The starting design is a 91-residue minibinder that lies edge to edge with a β-strand of its target, an acylphosphatase from Macrococcus. Every structure and effect described here is computed, and none comes from a binding measurement.

Target sequence: MITEHIRVYGRVQGVGFRNATAKLASKFKVTGTVQNVDDFVEVFISGEYDEVKAFSDKVIKGPAPFSKVISYEIKEISFRDFKQFKQI

Starting design: DEIRNFNEWRLGDIKQFSQYRRFDDPEEVLDPLYVVLEFPDGVSVYFNITAAPEEELVRILRKILRRRGLSKGKINRLVKKAREMIREALQ

The predicted pose of the binder on its target:
Amino acid sequence: MITEHIRVYGRVQGVGFRNATAKLASKFKVTGTVQNVDDFVEVFISGEYDEVKAFSDKVIKGPAPFSKVISYEIKEISFRDFKQFKQI
Amino acid sequence: DEIRNFNEWRLGDIKQFSQYRRFDDPEEVLDPLYVVLEFPDGVSVYFNITAAPEEELVRILRKILRRRGLSKGKINRLVKKAREMIREALQ
Repeated sequence: MITEHIRVYGRVQGVGFRNATAKLASKFKVTGTVQNVDDFVEVFISGEYDEVKAFSDKVIKGPAPFSKVISYEIKEISFRDFKQFKQI
Repeated sequence: DEIRNFNEWRLGDIKQFSQYRRFDDPEEVLDPLYVVLEFPDGVSVYFNITAAPEEELVRILRKILRRRGLSKGKINRLVKKAREMIREALQ
């Protein structure tokens, strides 16, 4: 079980990014959050290593049709136990 | 050597993980060309240098560096290096 902390930049706010991310999360065994912060979207993803990596790979490619991820920050942090994947 | 000073980074190698493209879906570029910056605290910052003009990438980089508390002089030096890396990678 790991947690990834990601901040994505680009055309990522006001384009349905959070909603698409949360919807996509239901296809993976992950928990966490997605939130607009300043000019980036902040994502926490917790779960088994392969599930977290498979989901984060789709997130950094822009899960919403009109989103465009230009850059992202990523770090593996100590596991955080979330109850569900939740948009905030 | 472990360095805790966020003012020092290693300008990472340009990483291209793999490049493939579906013939019938040219908008699916799954192997972008990145310039990667690694910070001592374990954060990696990826810039997709084919996704935006250099000035947009630099604008984002400056925000990230300012948020990390780097001095203006350090930021300018790192941005200059990042521009060189972007230009080298794009030929």

The binder's fifth strand pairs with the target through backbone hydrogen bonds, joining binder S44, Y46 and N48 to target I74, Y72 and I70, respectively. At either end, binder loop residues D41 and A51 make backbone hydrogen bonds to target K75 and K68. Side chains cover this seam: binder V43 rests on target K75, V45 on E73, F47 on S71, and Y34 and Y46 on Y72.

The binder's first helix lies alongside, with I60 and I64 against target Y9 and with K63 and R67 forming salt bridges to target D39 and E73, respectively. Each round makes a change to the incumbent, the best design so far, and is judged against it.

## Round 1: G42->S

With G42->S, predicted binding weakens. Binder position 42 lies in the pairing strand, where glycine and serine alike only graze target I74 and K75, so the contacts do not explain the loss. Glycine allows backbone angles that other residues find costly, which may matter this close to a loop. The glycine stays.

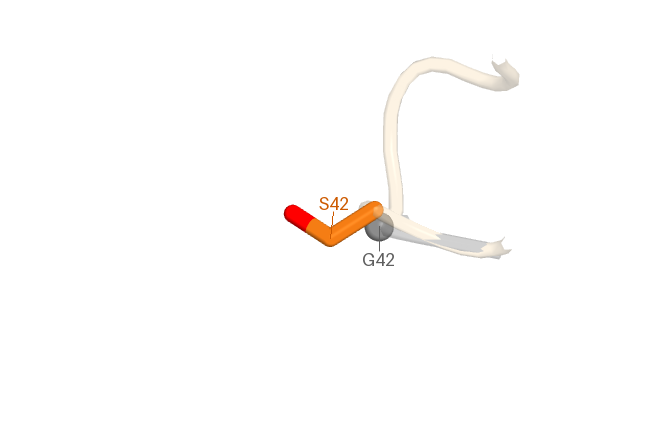
G42->S, with no target residue near enough to draw; close-ups show the old side chain in gray, the new in orange and target residues in blue. Only one of the repeated predictions is pictured each time, with dashes for its possible hydrogen bonds; the discussion ignores those that don't recur across predictions.

## Round 2: I64->A

The I64->A variant is predicted to perform far worse than the incumbent. From the first helix, binder I64 packs against target Y9 and E73, whereas alanine loses Y9 and only brushes E73. A new backbone hydrogen bond from binder Y46 to target S71 does not compensate. The lone methyl group probably leaves a gap where isoleucine covered the aromatic ring.

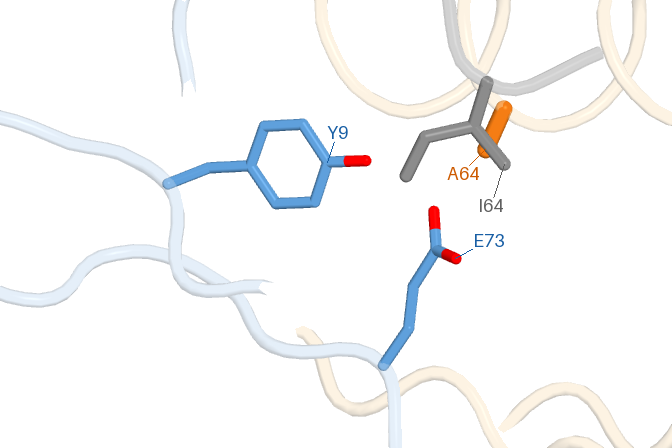
I64->A beside target Y9 and E73.

## Round 3: R67->E

Introducing R67->E into the binder sharply lowers its predicted affinity. Binder R67, about a helical turn beyond I64, hydrogen-bonds to target Y9, lies against F40 and forms a salt bridge with E73, though it also sits near the positive R7. Glutamate turns that repulsion into a salt bridge with target R7, but gives up the other interactions and approaches the negative D38. Satisfying one target charge seems a poor trade in a patch with several acidic neighbors.

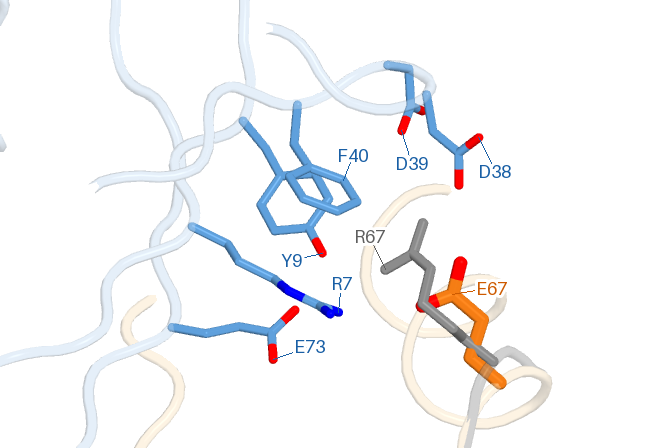
R67->E among target R7, Y9, D38, D39, F40 and E73.

## Round 4: L30->D

Introducing L30->D is expected to leave binding essentially intact. This binder loop position makes no lasting contact with the target as either leucine or aspartate, which probably explains why a swap from hydrophobic to charged matters so little. A tie does not displace the incumbent, so the leucine remains.

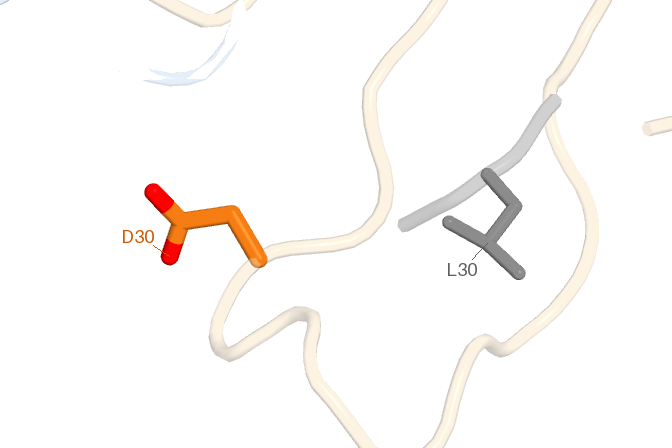
L30->D, with the old binder laid onto the new pose and no target residue close enough to draw.

## Round 5: L30->E

The L30->E variant probably binds about as well as the incumbent, going by the prediction. Glutamate carries its charge one methylene farther out than aspartate, yet it too finds no steady partner on the target. This loop site appears to tolerate an acid without profiting from it.

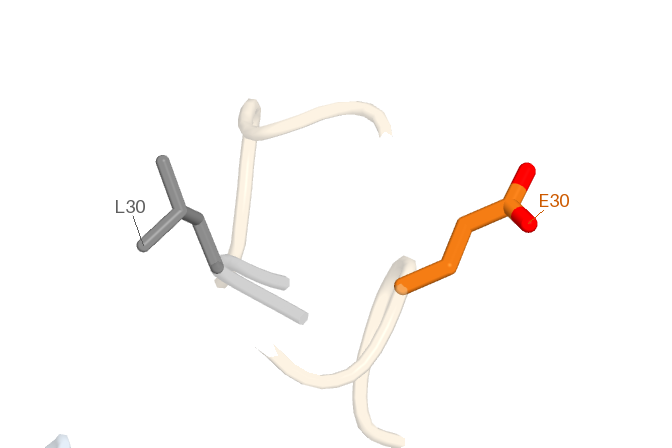
L30->E, with the old binder laid onto the new pose and no target residue in range.

## Round 6: I64->M

For I64->M, the computed verdict is that the change destabilizes binding. Methionine still packs against target Y9 and E73, but its surroundings shift. Binder R67 leaves target E73 and R7 for a salt bridge with D38, and binder N48 settles against target I70.

The loss is smaller than with alanine, consistent with hydrophobic bulk being useful here. A flexible, unbranched chain may simply fill the site less well than the stiffer isoleucine.

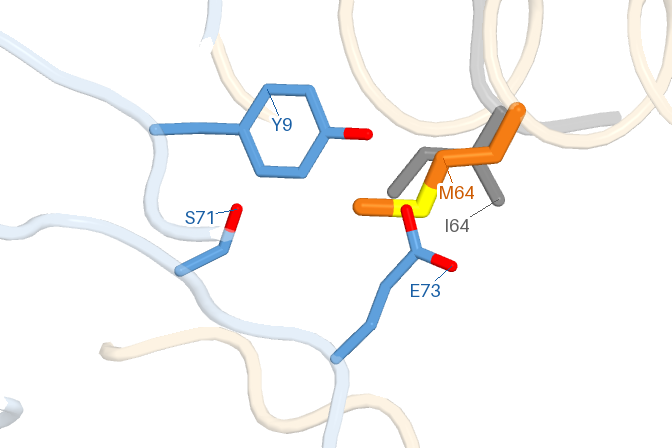
I64->M near target Y9, S71 and E73.

## Round 7: I60->V

With I60->V, predicted binding holds steady. Binder I60, in the first helix, touches both target Y9 and I70. Valine, one carbon smaller, keeps Y9 and lets go of I70, while binder L57 now packs against that target residue. The neighbor may be making up the difference. The incumbent keeps its isoleucine.

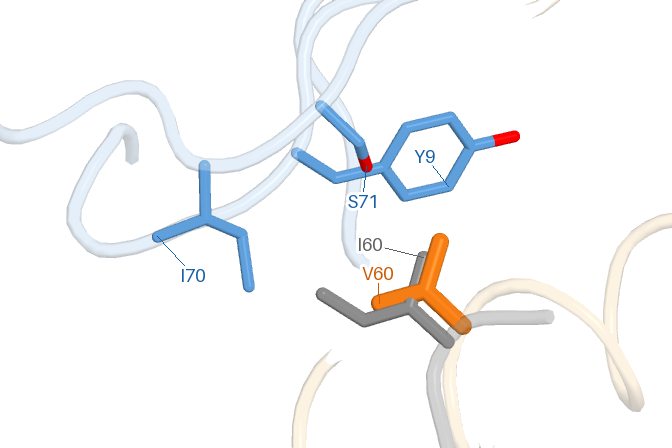
I60->V near target Y9, I70 and S71.

## Round 8: I64->E

Against the target, the I64->E variant does far worse than the incumbent in the prediction. Glutamate still reaches target Y9, but where isoleucine packed against target E73 there is now a negative charge facing another. Repulsion and the cost of stripping water from a carboxylate are the likely penalties. Together with alanine and methionine, this suggests that size, shape and nonpolar character all count at binder position 64.

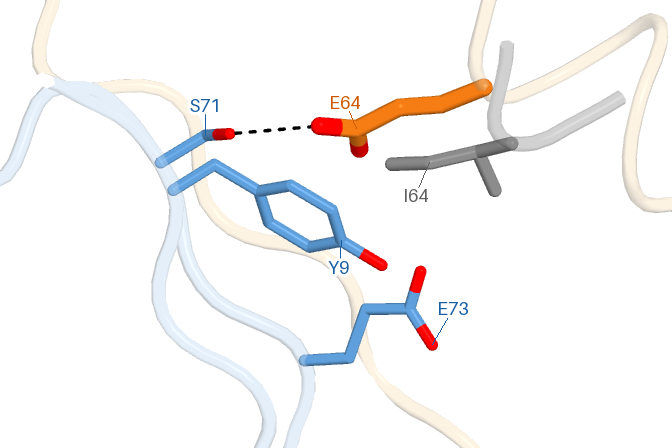
I64->E near target Y9, S71 and E73.

## Round 9: R67->H

Introducing R67->H lowers the binder's computed affinity. Histidine is shorter than arginine and mostly uncharged at neutral pH. It loses the interactions with target Y9, F40 and E73 and makes only glancing contact with D38, while binder K63 gains packing on target D39. The drop is milder than with glutamate, plausibly because histidine brings no negative charge to the acidic patch.

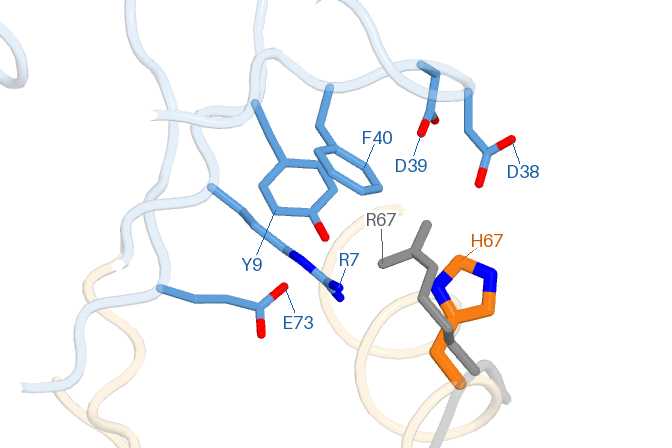
R67->H among target R7, Y9, D38, D39, F40 and E73.

## Round 10: D41->F

D41->F is expected to reduce binding. The backbone hydrogen bond from this binder loop position to target K75 survives, and the new ring finds no additional contact. Elsewhere, binder R67 switches from target E73 to D38, and binder R68 takes over the salt bridge to E73 while coming close to target R7. The cause is unclear, although aspartate may suit a tight loop near a target lysine better than a bulky hydrophobic group does.

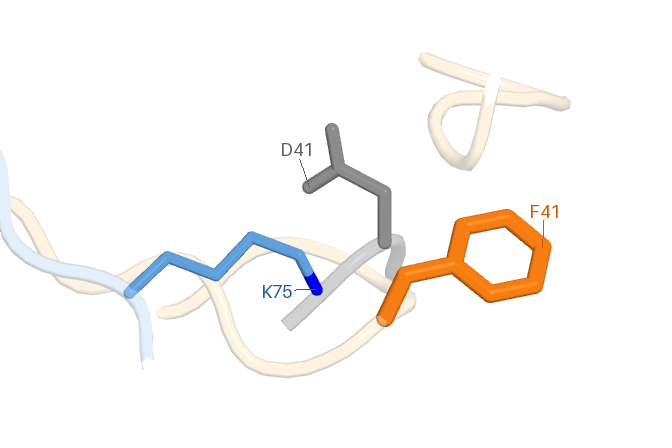
D41->F beside target K75.

## Round 11: A82->F

The A82->F variant is predicted to bind the target better, and it becomes the incumbent. Position 82 is in the binder's second helix, and neither residue has a steady contact with the target. The interface gains a backbone hydrogen bond from binder Y46 to target S71, but that bond also appeared with I64->A, so it is no guarantee of improvement. The larger side chain might firm up the binder's own packing, though the contacts cannot establish this.

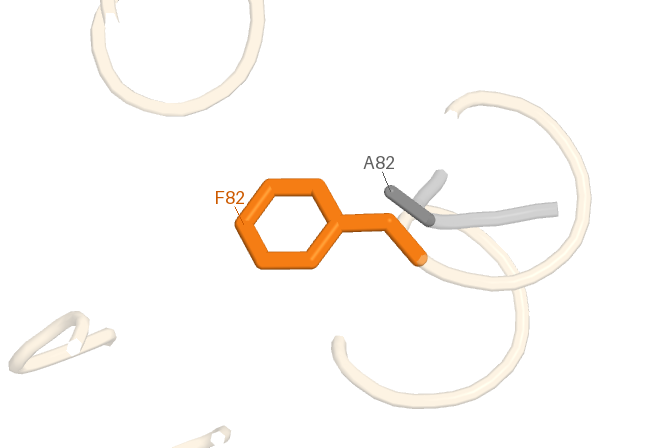
A82->F, with no target residue close enough to draw.

## Round 12: F47->K

The prediction marks F47->K as strongly destabilizing for binding, relative to the incumbent that now carries F82. Binder F47 sits in the pairing strand against target S71. Lysine keeps that packing and adds a hydrogen bond to the serine, but binder V45 loses its contact with target E73. The extra bond evidently cannot pay for replacing a broad nonpolar ring with a flexible, charged chain.

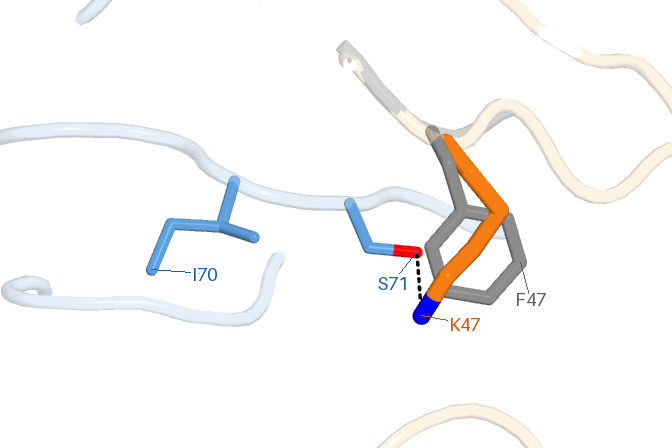
F47->K near target I70 and S71.

## Round 13: N7->G

With N7->G, modelled binding stays about the same. Binder N7 lies in a loop and has no persistent contact with the target, and the same holds for glycine. Removing the side chain and freeing the backbone seems to matter little here, and the change is not carried forward.

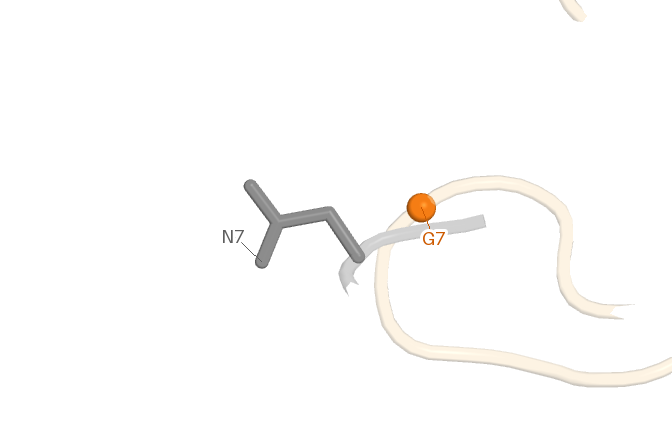
N7->G, with no target residue near enough to appear.

## Round 14: Y34->F

The Y34->F variant performs on par with the incumbent in the prediction. Binder Y34, on the fourth strand, leans against target Y72. Phenylalanine lacks only the hydroxyl group, and its contact with Y72 becomes marginal. Neither the hydroxyl nor close packing here appears essential, but the tyrosine stays.

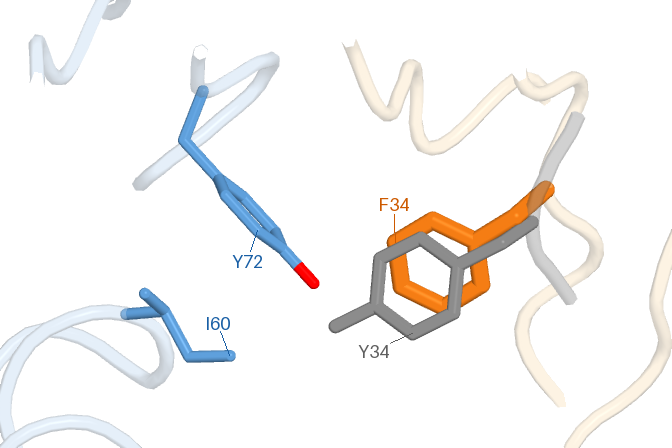
Y34->F near the target's I60 and Y72.

## Round 15: R67->F

Introducing R67->F reduces the binder's predicted affinity. In the current incumbent, binder R67 still hydrogen-bonds to target Y9, packs on F40 and sits near R7, but its salt bridge is to D39. Phenylalanine holds no steady target contact, although binder K63 gains packing on target D39.

One might expect a ring to do well beside the target's aromatics. Yet glutamate, histidine and phenylalanine all lose the hydrogen bond to target Y9, suggesting that the site favors a long, positively charged donor.

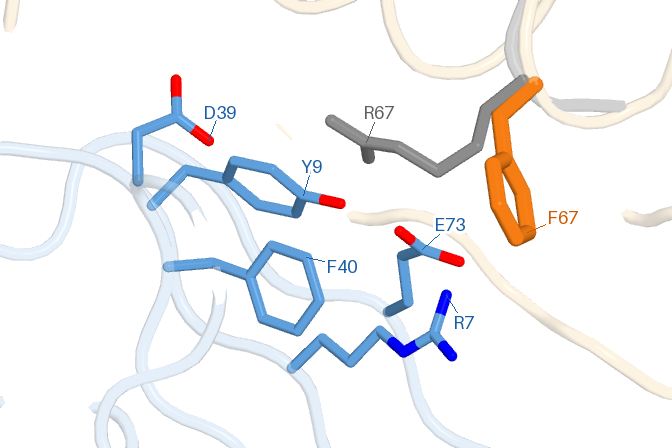
R67->F among target R7, Y9, D39, F40 and E73.

## Round 16: F47->I

F47->I is expected to lower binding. Isoleucine is hydrophobic and well suited to a β-strand, and it packs against target S71 as phenylalanine does, so the contacts alone do not account for the loss. The penalty is smaller than for lysine. A reasonable inference is that nonpolar character helps at binder position 47, and that the size or flatness of the ring adds something more.

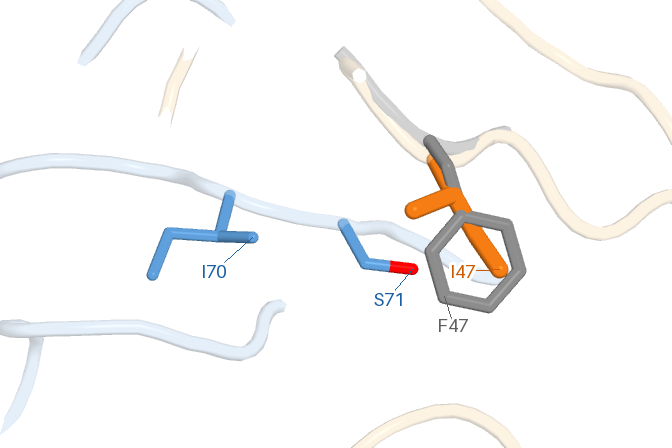
F47->I near target I70 and S71.

## Round 17: S18->V

The S18->V variant binds better, according to the prediction, and takes over as the incumbent. Neither serine nor valine at this site in the binder's third strand contacts the target steadily. However, binder R21 gains a salt bridge with target D57, and binder F23 packs against the same helix residue. Binder D1 also comes near target D57, an unfavorable pairing, and the hydrogen bond from binder Y46 to target S71 disappears.

Valine favors β-structure more than serine does, so it may steady the strand and help present R21 and F23 to the target's helix.

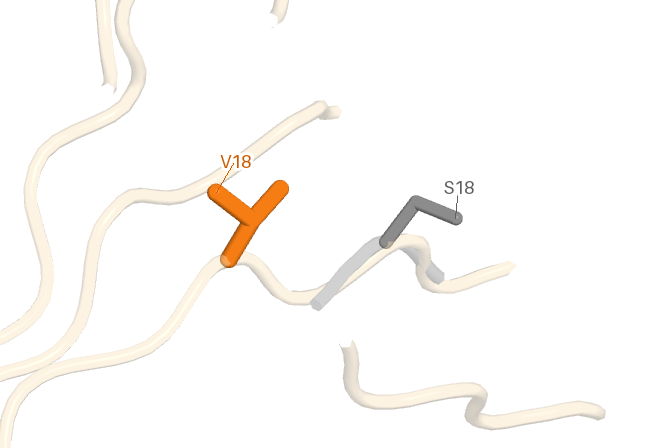
S18->V, with the old binder laid onto the new pose and no target residue close enough to draw.

## Round 18: Y46->V

For Y46->V, the computed verdict is neutral for binding. Valine keeps the backbone hydrogen bond to target Y72 and still packs against it, but no longer reaches target I74. Binder Y34 also loses contact with target Y72, and binder D25 loses a salt bridge to target K58. That these losses cost so little suggests the backbone pairing matters more than the ring at this position. The change is not adopted.

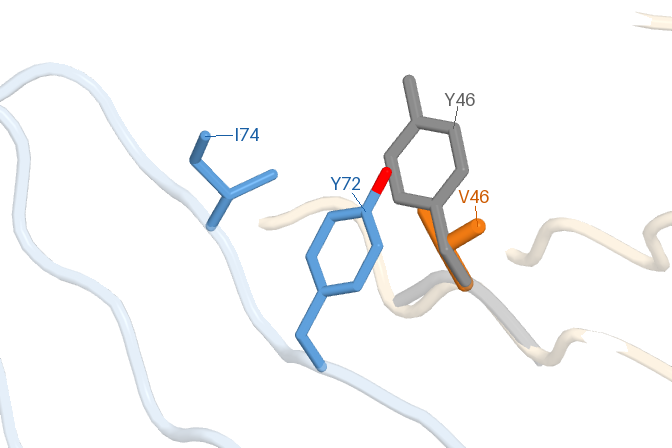
Y46->V beside target Y72 and I74.

## What the target favors

The best design carries A82->F and S18->V. It is predicted to bind far better than the starting design, with a confidently modelled interface.

Final design: DEIRNFNEWRLGDIKQFVQYRRFDDPEEVLDPLYVVLEFPDGVSVYFNITAAPEEELVRILRKILRRRGLSKGKINRLVKKFREMIREALQ

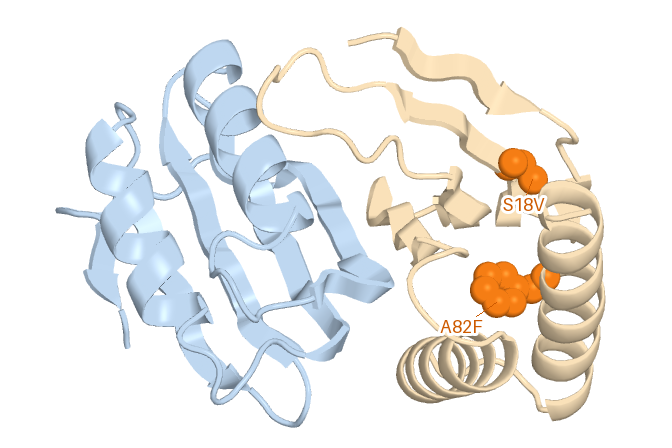
The whole final complex, with the target in pale blue, the binder in pale orange and the side chains that differ from the start as orange spheres.

The predictions favor a binder that pairs its backbone with the target strand from I70 to I74 and covers the neighboring Y9 with hydrophobic side chains from a helix. Isoleucine is the best residue tried at binder position 64, against target Y9 and E73. Arginine is preferred at binder position 67, where its salt bridges vary between models but its hydrogen bond to target Y9 persists in the final design. Over target S71, binder position 47 does best with phenylalanine. Glycine at binder position 42 and aspartate at 41 are also worth keeping.

The final model also engages the target's helix, with binder R21 and F23 at target D57, and binder D25 bridging to target K58 and K61. Both retained changes lie outside the contact surface, so the predictions favor attention to the supporting fold as well, here with valine at binder position 18 and phenylalanine at 82.

There is latitude for valine at binder position 46 or 60, phenylalanine at 34, glycine at 7 and an acid at 30, each tried singly. The largest predicted losses show what to avoid on the binder: a tiny side chain at 64, a negative charge at 64 or 67, and lysine in place of the ring at 47.